# Designing a minibinder against a Magnetospirillum HTH gntR-type domain-containing protein

The target is an HTH gntR-type domain-containing protein from Magnetospirillum.

Target sequence: MPSNPSAVGCAKVTMAERVWQQLAVEIVSGNVAGGRRLDEVEQAQRLGVSRTPLRESLRQLAALGLVENRPHRGVVVADGVGAGLFEVLAELEAACARSAAEKLAPDQAEVLRRLPADAMTILPWLREASGNAVLRGLLNTLWYPLVKDCQAQTAECQALIQSLRDSVAAGDANKAADAALAYVRRCRQLFLG

Starting binder sequence: GKINLSPERLKKTLKILKDVYKVLKAFLKQLEKEGKPRYKERIKIIKRALKETKELIDEMEAQ

Predicted structure:
Amino acid sequence: MPSNPSAVGCAKVTMAERVWQQLAVEIVSGNVAGGRRLDEVEQAQRLGVSRTPLRESLRQLAALGLVENRPHRGVVVADGVGAGLFEVLAELEAACARSAAEKLAPDQAEVLRRLPADAMTILPWLREASGNAVLRGLLNTLWYPLVKDCQAQTAECQALIQSLRDSVAAGDANKAADAALAYVRRCRQLFLG
Amino acid sequence: GKINLSPERLKKTLKILKDVYKVLKAFLKQLEKEGKPRYKERIKIIKRALKETKELIDEMEAQ
């Protein structure tokens, strides 16, 4: 369900995808606290949807660990979801950066050096260039609930993305992984405090 | 400095750049549609990234 955030030009987002997107953002941001029960009837009414797309969305959230299905207690928002999400994202971005640094051809490295040192440009580039569809899919899925509100715009974050870009372009897998980790950890600090 | 790629690598690299460009453009459209004040600086950054990425694509296609 967490699909390509835009099916460029043609695809429509299903009702279940819209519900998933909104709940994921609310849960990860802390607007719906860990331990809070999610009543199906209340949430369906609040979100203006029937129970079918809501249940599908809740199953998908549970598969990612954002909520828990508890017998006889219903659906409960998981504790520490934001922190847990950032921990996984840090490791996946580091792996992506390392792989890109190991695989990038020298002439493609020159193209990379000329790209803007912006997270919304560099990170998708690395995911596409990695040639690893599973890694790309996981990163796109897990970043989705954060991408609108987490994107760090500080000089430090820009410097970390520049270090990441340059390290990958230089083929320095260790520095690339370290820069990716540092960037995601800084995003966590800015997002969670 | 000129980017000097073999024809096959040029095609692959252009595809990656164009895919990134499409993702950025779609994300920009979504943020503009929602129009929240907190997106203002981010929209500015994405617009600059789109411009610079497009210029690079055009330069590579001119080779």
């Amino acid at each position: 369900m967490p699909s390509n955030p835009s099916a460029v030009g043609c695809a429509k987002v299903t009702m279940a995808e819209r519900v998933w997107q909104q709940l994921a953002v609310e849960i990860v941001s802390g607007n719906v606290a860990g331990g809070r029960r999610l009543d199906e009837v209340e949430q369906a009414q609040r979100l203006g949807v029937s129970r079918t797309p809501l249940r599908e969305s809740l199953r998908q959230l549970a598969a990612l660990g954002l909520v828990e299905n508890r017998p006889h207690r219903g659906v409960v928002v998981a504790d520490g979801v934001g922190a847990g999400l950032f921990e996984v994202l840090a490791e996946l971005e580091a792996a992506c950066a390392r792989s890109a640094a190991e695989k990038l051809a020298p002439d493609q490295a020159e193209v990379l050096r000329r790209l803007p040192a912006d997270a919304m440009t560099i990170l998708p580039w690395l995911r596409e260039a990695s040639g690893n569809a599973v890694l790309r899919g996981l990163l796109n899925t897990l970043w989705y609930p954060l991408v609108k509100d987490c994107q760090a715009q500080t000089a430090e974050c820009q410097a970390l993305i520049q270090s990441l870009r340059d390290s990958v372009a230089a083929g320095d897998a260790n520095k690339a992984a370290d820069a990716a980790l540092a960037y995601v950890r800084r995003c966590r600090q800015l997002f969670l405090g | 400095g000129k980017i000097n790629l073999s024809p096959e690598r040029l095609k692959k690299t252009l595809k990656i750049l164009k895919d990134v460009y499409k993702v950025l453009k779609a994300f920009l459209k979504q943020l503009e549609k929602e129009g929240k004040p907190r997106y203002k600086e981010r929209i500015k950054i994405i617009k600059r990234a789109l411009k610079e990425t497009k210029e690079l694509i055009d330069e590579m296609e001119a080779q």

All structures and binding outcomes here are computed predictions, and none comes from an experiment.

## The second helix and its neighbors

The first candidate carries Leu56Asp, and predicted binding falls sharply relative to the starting design, which remains the incumbent. Leu56, in the binder's second helix, rests against the target's Arg114 and Leu115. Aspartate might seem a good partner for arginine, but the candidate cannot be placed reliably on the target. The likely cost is the exchange of a nonpolar surface for a short, charged group that prefers water.

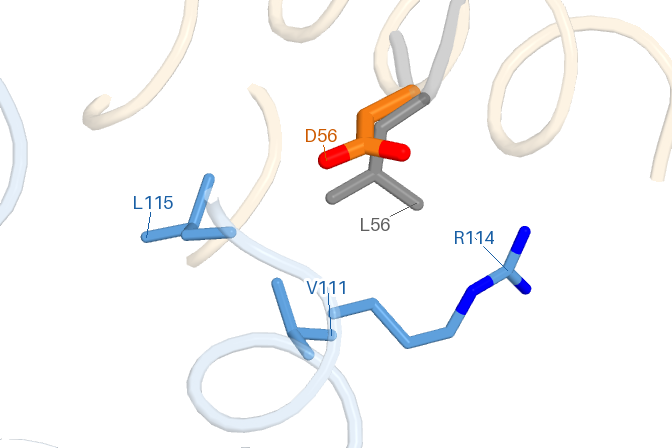
Leu56Asp laid onto the earlier design's pose, with the old side chain in gray, the new one in orange and the target's Val111, Arg114 and Leu115 in blue. Each close-up shows one of several predicted models, with close polar atoms joined by dashes; a bond that most other predictions lack is treated as absent in the text.

Swap in Lys22Glu, Ile45Val and Leu56Phe together, and the result is a weaker predicted binder. In the incumbent, Lys22 on the first helix has no lasting target contact, while Ile45 lies against the target's Asp118 and Gln153. The candidate reverses a charge, trims one packing side chain and enlarges another beside the target's Arg114 and Leu115. Its bound arrangement is uncertain, and no single substitution can be blamed.

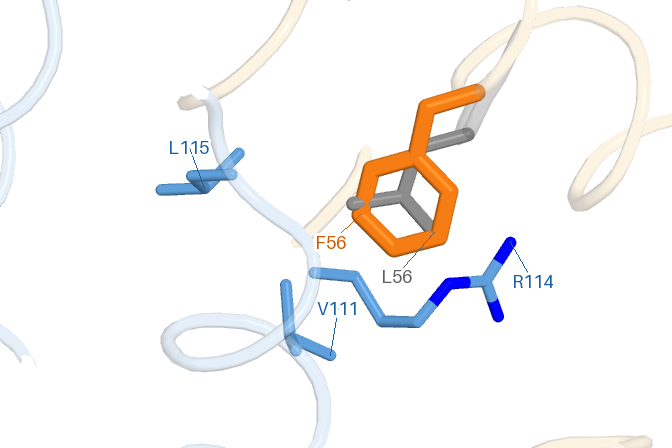
Leu56Phe beside the target's Val111, Arg114 and Leu115.

The model indicates that Tyr39Met weakens the interface. Tyr39, early in the second helix, leans on the target's Lys148. An aromatic ring offers a broad, rigid face to the carbon chain of lysine, which flexible methionine may fail to reproduce. With no dependable structure for the candidate, this remains an inference.

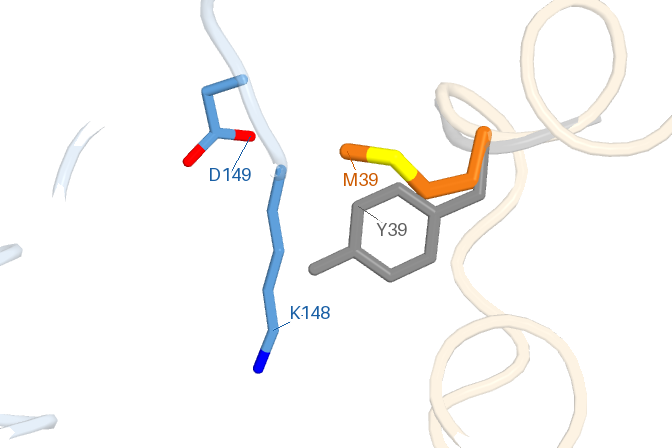
Tyr39Met laid onto the earlier design's pose, near the target's Lys148 and Asp149.

With Glu34Lys, Arg42Asn and Met60Phe, predicted binding again goes down. The incumbent's Glu34 forms a salt bridge with the target's Lys148, so lysine here would set like charges together. The binder's Arg42 hydrogen-bonds to the target's Gln151 and the backbone of Val147 and Lys148, a reach that asparagine may lack. The binder's Met60 covers the target's Val111, where a ring might fit differently. Any of these could matter, and no clear binding mode emerges to separate them. The starting design stays in place.

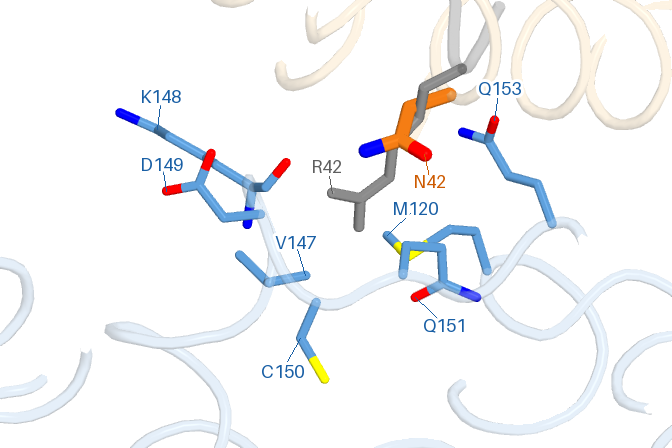
Arg42Asn laid onto the earlier design's pose, near the target's Met120, Val147, Lys148, Gln151 and Gln153.

## The N-terminal loop and both helices

Put in Leu5Met, and the binder is predicted to bind much more strongly. Position 5 lies in the binder's N-terminal loop, and both side chains touch the target's Asp107. The new contacts appear along the first helix, where the binder's Thr13, Val23 and Ala26 meet the target's Trp125, Val8 and Gly9, respectively. Methionine's longer, unbranched chain may let the binder settle differently, although the local contact does not explain so large a gain. This candidate becomes the incumbent.

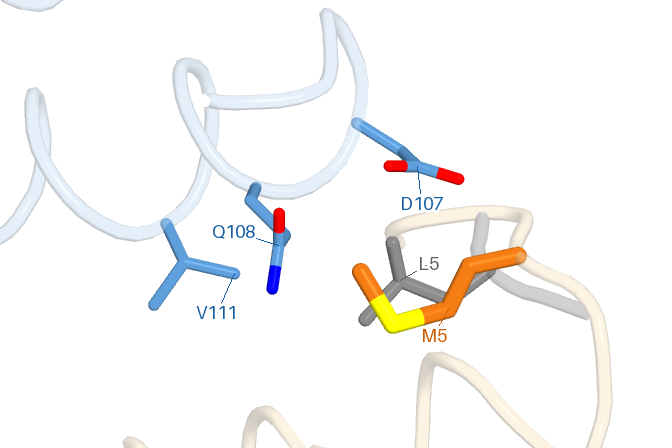
Leu5Met beside the target's Asp107, Gln108 and Val111.

In the model, the combination of Val23Asn, Arg42His and Thr53Val strengthens the interface. Asn23 gives up valine's contact with the target's Val8, and the binder's Ala26 leaves the target's Gly9. His42 keeps the hydrogen bond to the target's Lys148 backbone, loses the one to Val147, and lies against Gln151 and Gln153. On the second helix, Thr53 only grazed the target, whereas Val53 sits against its Pro116. A methyl in place of a hydroxyl plausibly suits the nonpolar proline ring, but the gain belongs to the set. All three substitutions are carried forward.

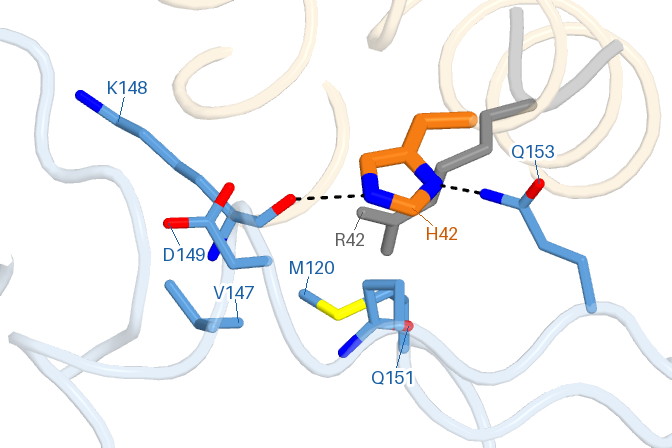
Arg42His among the target's Met120, Val147, Lys148, Gln151 and Gln153.

## Along the first helix

Predicted binding drops steeply with Leu17Gln. The incumbent's Leu17 nestles against the target's Val111, Leu115 and Trp125, a hydrophobic patch. Glutamine still touches Val111 and even hydrogen-bonds to Trp125, but it no longer packs against Leu115 or Trp125. Elsewhere, the binder's Ile3 leaves the target's Glu110, and His42 loses its bond to the target backbone. The new hydrogen bond apparently cannot pay for placing a polar amide in an oily site, and leucine stays.

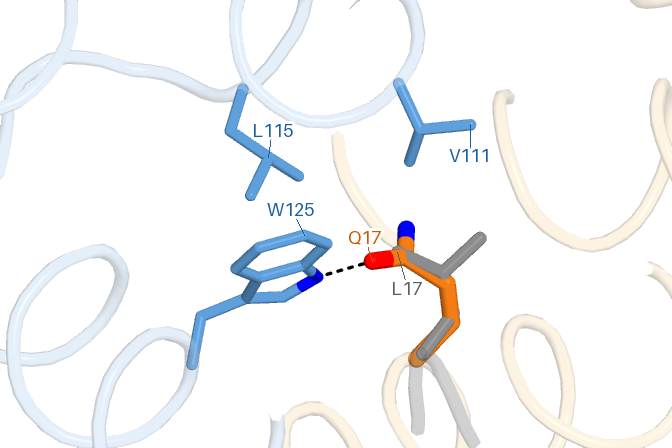
Leu17Gln against the target's Val111, Leu115 and Trp125.

Introduce Gln30Ile, and the candidate is expected to bind about as well as the incumbent. Gln30 touches the target's Lys148, whereas isoleucine meets the target's Gly9, as does the binder's Ala26. One contact seems simply to be traded for another, and the substitution is not kept.

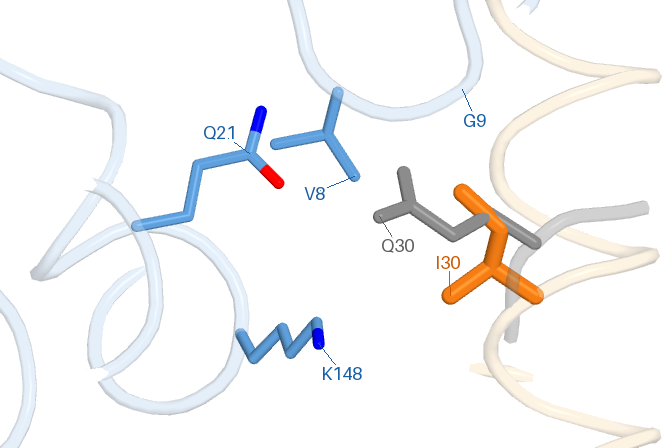
Gln30Ile near the target's Val8, Gly9, Gln21 and Lys148.

The model finds that Leu24Ile leaves the interface about as strong as before. Both isomers contact the target's Met120, and isoleucine adds Thr121. The binder's Ile45 and Ala49 also pick up the target's Gln158 and Asp118, and Asp19 no longer sits close to the like-charged target residue Glu128. Against this, the binder's Thr13 and His42 lose their hydrogen bonds to the target's Gln108 and Lys148 backbone. The changes appear to cancel, and Leu24 remains.

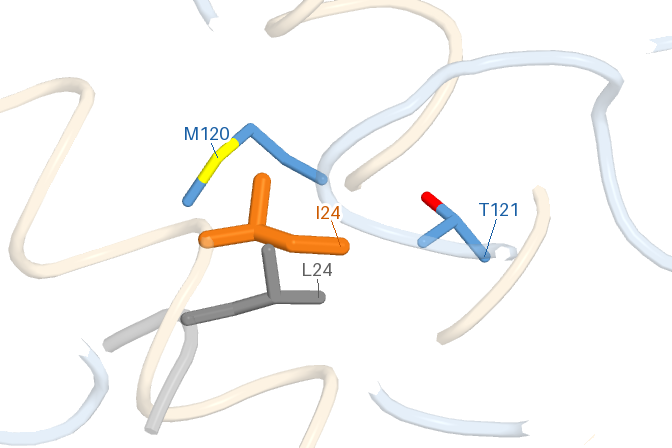
Leu24Ile beside the target's Met120 and Thr121.

When Asn4Tyr, Leu24Val and Glu52Leu arrive together, predicted binding falls a long way. In the incumbent, Asn4 in the loop only brushes the target's Asp107, Leu24 meets its Met120, and Glu52 on the second helix rests on its Pro116. Valine may be too short where isoleucine sufficed, but the added ring or the lost carboxylate could also be responsible. The candidate has no trustworthy bound structure and is set aside.

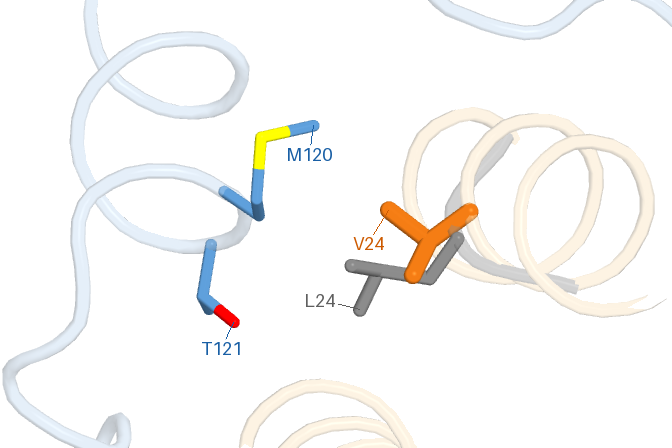
Leu24Val laid onto the earlier design's pose, beside the target's Met120 and Thr121.

Bring in Asn23Tyr, Ala26His and His42Leu, and the binder is predicted to perform much like the incumbent. Positions 23 and 26 had no steady partners. Now Tyr23 reaches the target's Ser6 and Pro124, and His26 reaches its Pro5. Leu42 cannot hydrogen-bond through its side chain, but lies against the target's Met120, Lys148 and Gln151. Meanwhile, the binder's Gln30 and Val53 part from the target's Lys148 and Pro116. New packing may offset these losses, so the hydrogen bond from position 42 seems dispensable in this combination. None of the three is kept.

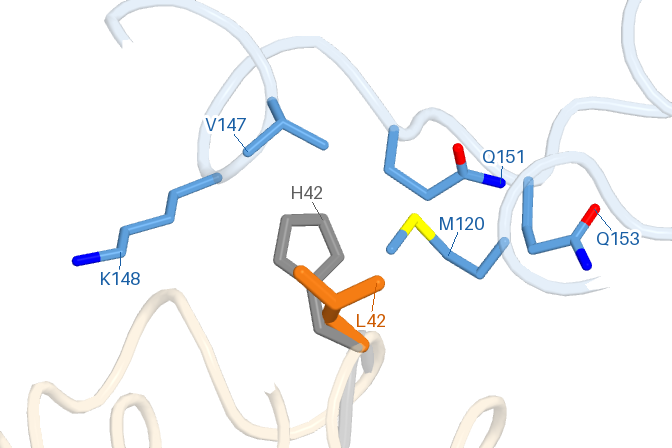
His42Leu among the target's Met120, Val147, Lys148, Gln151 and Gln153.

## Around the target's Arg114 and Asp107

The model reports that Leu56Asp, now made in the current incumbent, greatly weakens the interface. Leucine's packing against the target's Arg114 and Leu115 again gives way to an unresolved binding mode. The substitutions adopted since the start evidently do not make a carboxylate acceptable here.

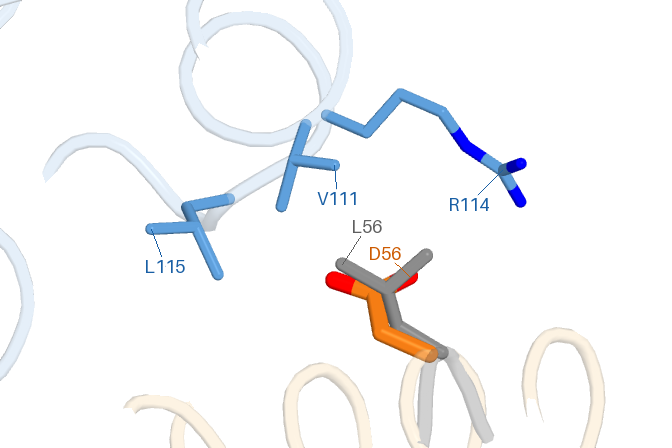
Leu56Asp laid onto the earlier design's pose, near the target's Val111, Arg114 and Leu115.

With Met5Lys, predicted binding declines markedly. Methionine rests on the target's Asp107, but lysine finds no stable partner despite its complementary charge. The loop loses other holds too: the binder's Gly1 drops its backbone hydrogen bond to the target's Arg114, and Ile3 leaves the target's Glu110 and Val111. Lysine probably favors solvent, whereas an uncharged chain helps seat the loop. Met5 stays.

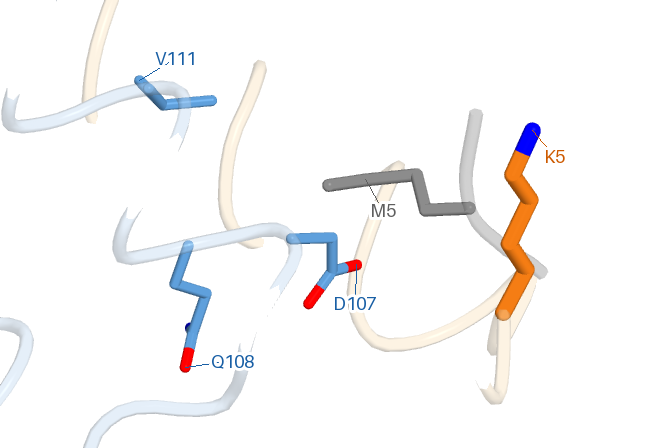
Met5Lys near the target's Asp107, Gln108 and Val111.

Make the neighboring substitution Ser6Leu, and the result is a weaker predicted binder. Serine scarcely reaches the target's Asp107, and leucine has no consistent contact. The binder's Leu10 gains Asp107, but Gly1 and Ile3 lose the same target contacts as in the previous candidate. Serine often caps the start of a helix, so its role may be to shape the loop. It is retained.

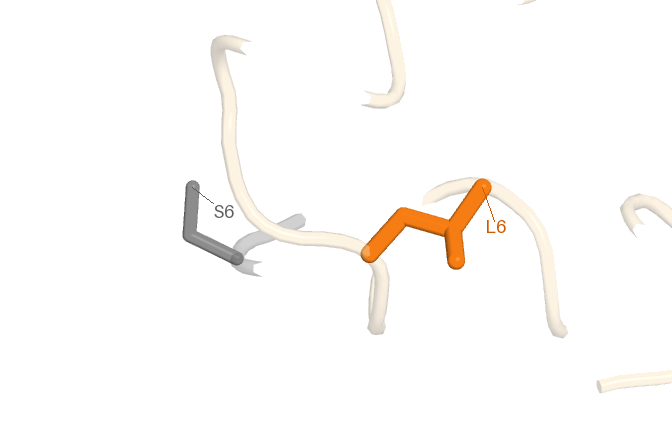
Ser6Leu with the old binder laid onto the new pose and no target residue close enough to be drawn.

## Around the target's Lys148, Pro116 and Pro124

According to the model, His42Lys strengthens the interface. Histidine bonds to the target's Lys148 backbone and touches Gln151 and Gln153. Lysine instead runs along the target's Met120 and Lys148 and hydrogen-bonds to the backbone of Val147 and Cys150. This stretch lies at the end of a target helix, where free carbonyl oxygens tend to welcome a positive group. Lysine thus appears to combine the packing seen with leucine and the backbone bonding seen with arginine and histidine. The candidate becomes the incumbent.

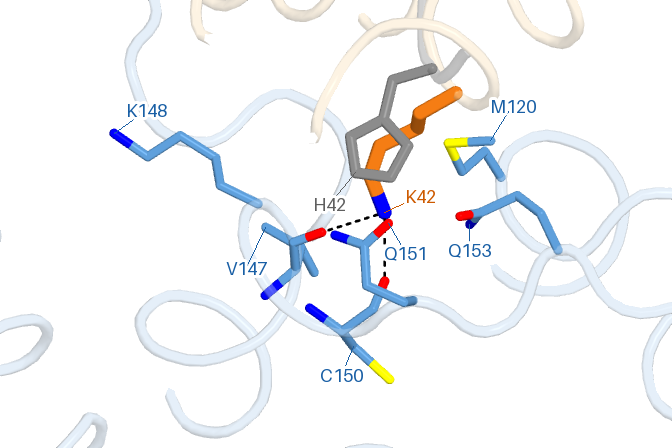
His42Lys among the target's Met120, Val147, Lys148, Cys150, Gln151 and Gln153.

Predicted binding falls heavily with Glu52Tyr. Glu52 lies against the target's Pro116, and although aromatic rings often stack well on proline, this candidate yields no reliable complex. Both candidates that replace Glu52 fare badly, though only this one isolates the position. Bulk or the lost charge may be the cause, but the contacts do not say which. Glutamate stays.

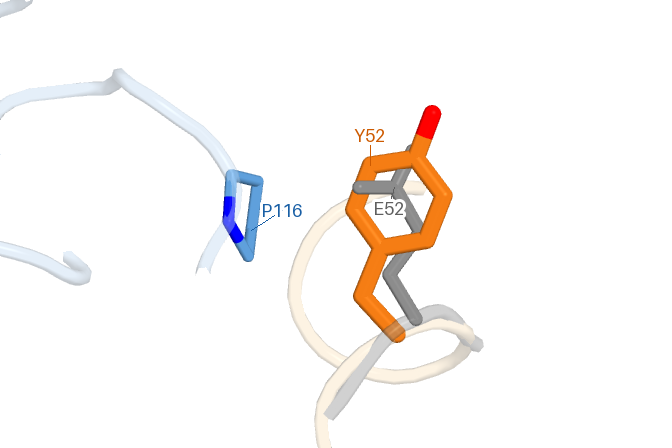
Glu52Tyr laid onto the earlier design's pose, beside the target's Pro116.

Swap in Asn23Phe, and the candidate is expected to bind about like the incumbent. Asn23, which in this incumbent touches the target's Ala7, gives way to a ring against the target's Val8 and Pro124. However, the binder's Lys42 stops packing on the target's Lys148, and Val53 leaves the target's Pro116. As in the Tyr23 candidate, added packing here comes with losses elsewhere, and the substitution is not adopted.

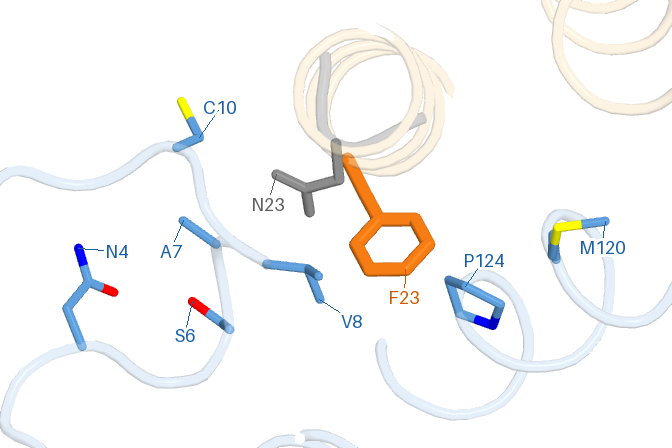
Asn23Phe near the target's Ser6, Ala7, Val8 and Pro124.

## What the target wants from a binder

The best design is the His42Lys candidate, which differs from the start by Leu5Met, Val23Asn, Arg42Lys and Thr53Val. Its interface is modelled with confidence, and its predicted binding is far stronger than that of the starting design.

Final binder sequence: GKINMSPERLKKTLKILKDVYKNLKAFLKQLEKEGKPRYKEKIKIIKRALKEVKELIDEMEAQ

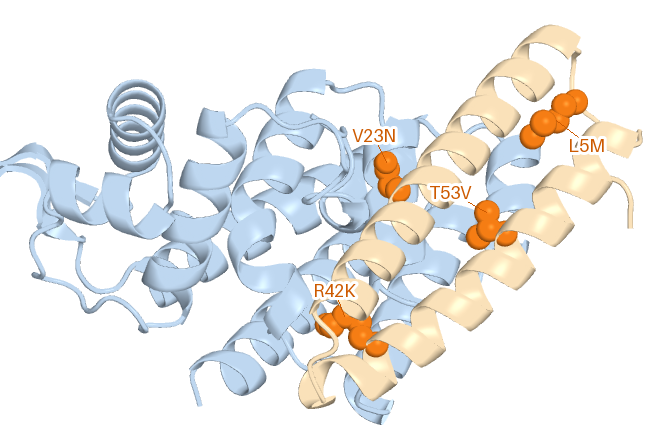
The final complex, with the target in pale blue, the binder in pale orange and the side chains that differ from the start as orange spheres.

The predictions favor nonpolar side chains facing the target's Val111, Arg114, Leu115 and Met120: leucine at binder positions 17 and 56, and leucine or isoleucine at 24. The binder's Ile16 and Val20 on the target's Trp125, and Phe27 on its Met120, extend this surface, though none was varied. In the loop, the predictions prefer methionine at 5 and serine at 6, with Gly1 and Ile3 seated on the target.

Around the target's Lys148, they favor tyrosine at binder position 39 and lysine at 42, which both packs and bonds to the backbone. Beside the target's Pro116, they favor keeping Glu52, while Val53 is supported only as part of a set. The binder's Arg9, Glu34, Arg38 and Glu59 form modelled salt bridges with the target's Asp107, Lys148, Asp149 and Arg114, respectively, but none was tested alone.

The predictions argue against polar or charged replacements at binder positions 5, 17 and 56, even when a hydrogen-bond partner or opposite charge lies nearby. They also disfavor leucine at 6, methionine at 39 and tyrosine at 52. Positions 23 and 30 tolerate hydrophobic replacements, but the new contacts bring no predicted gain.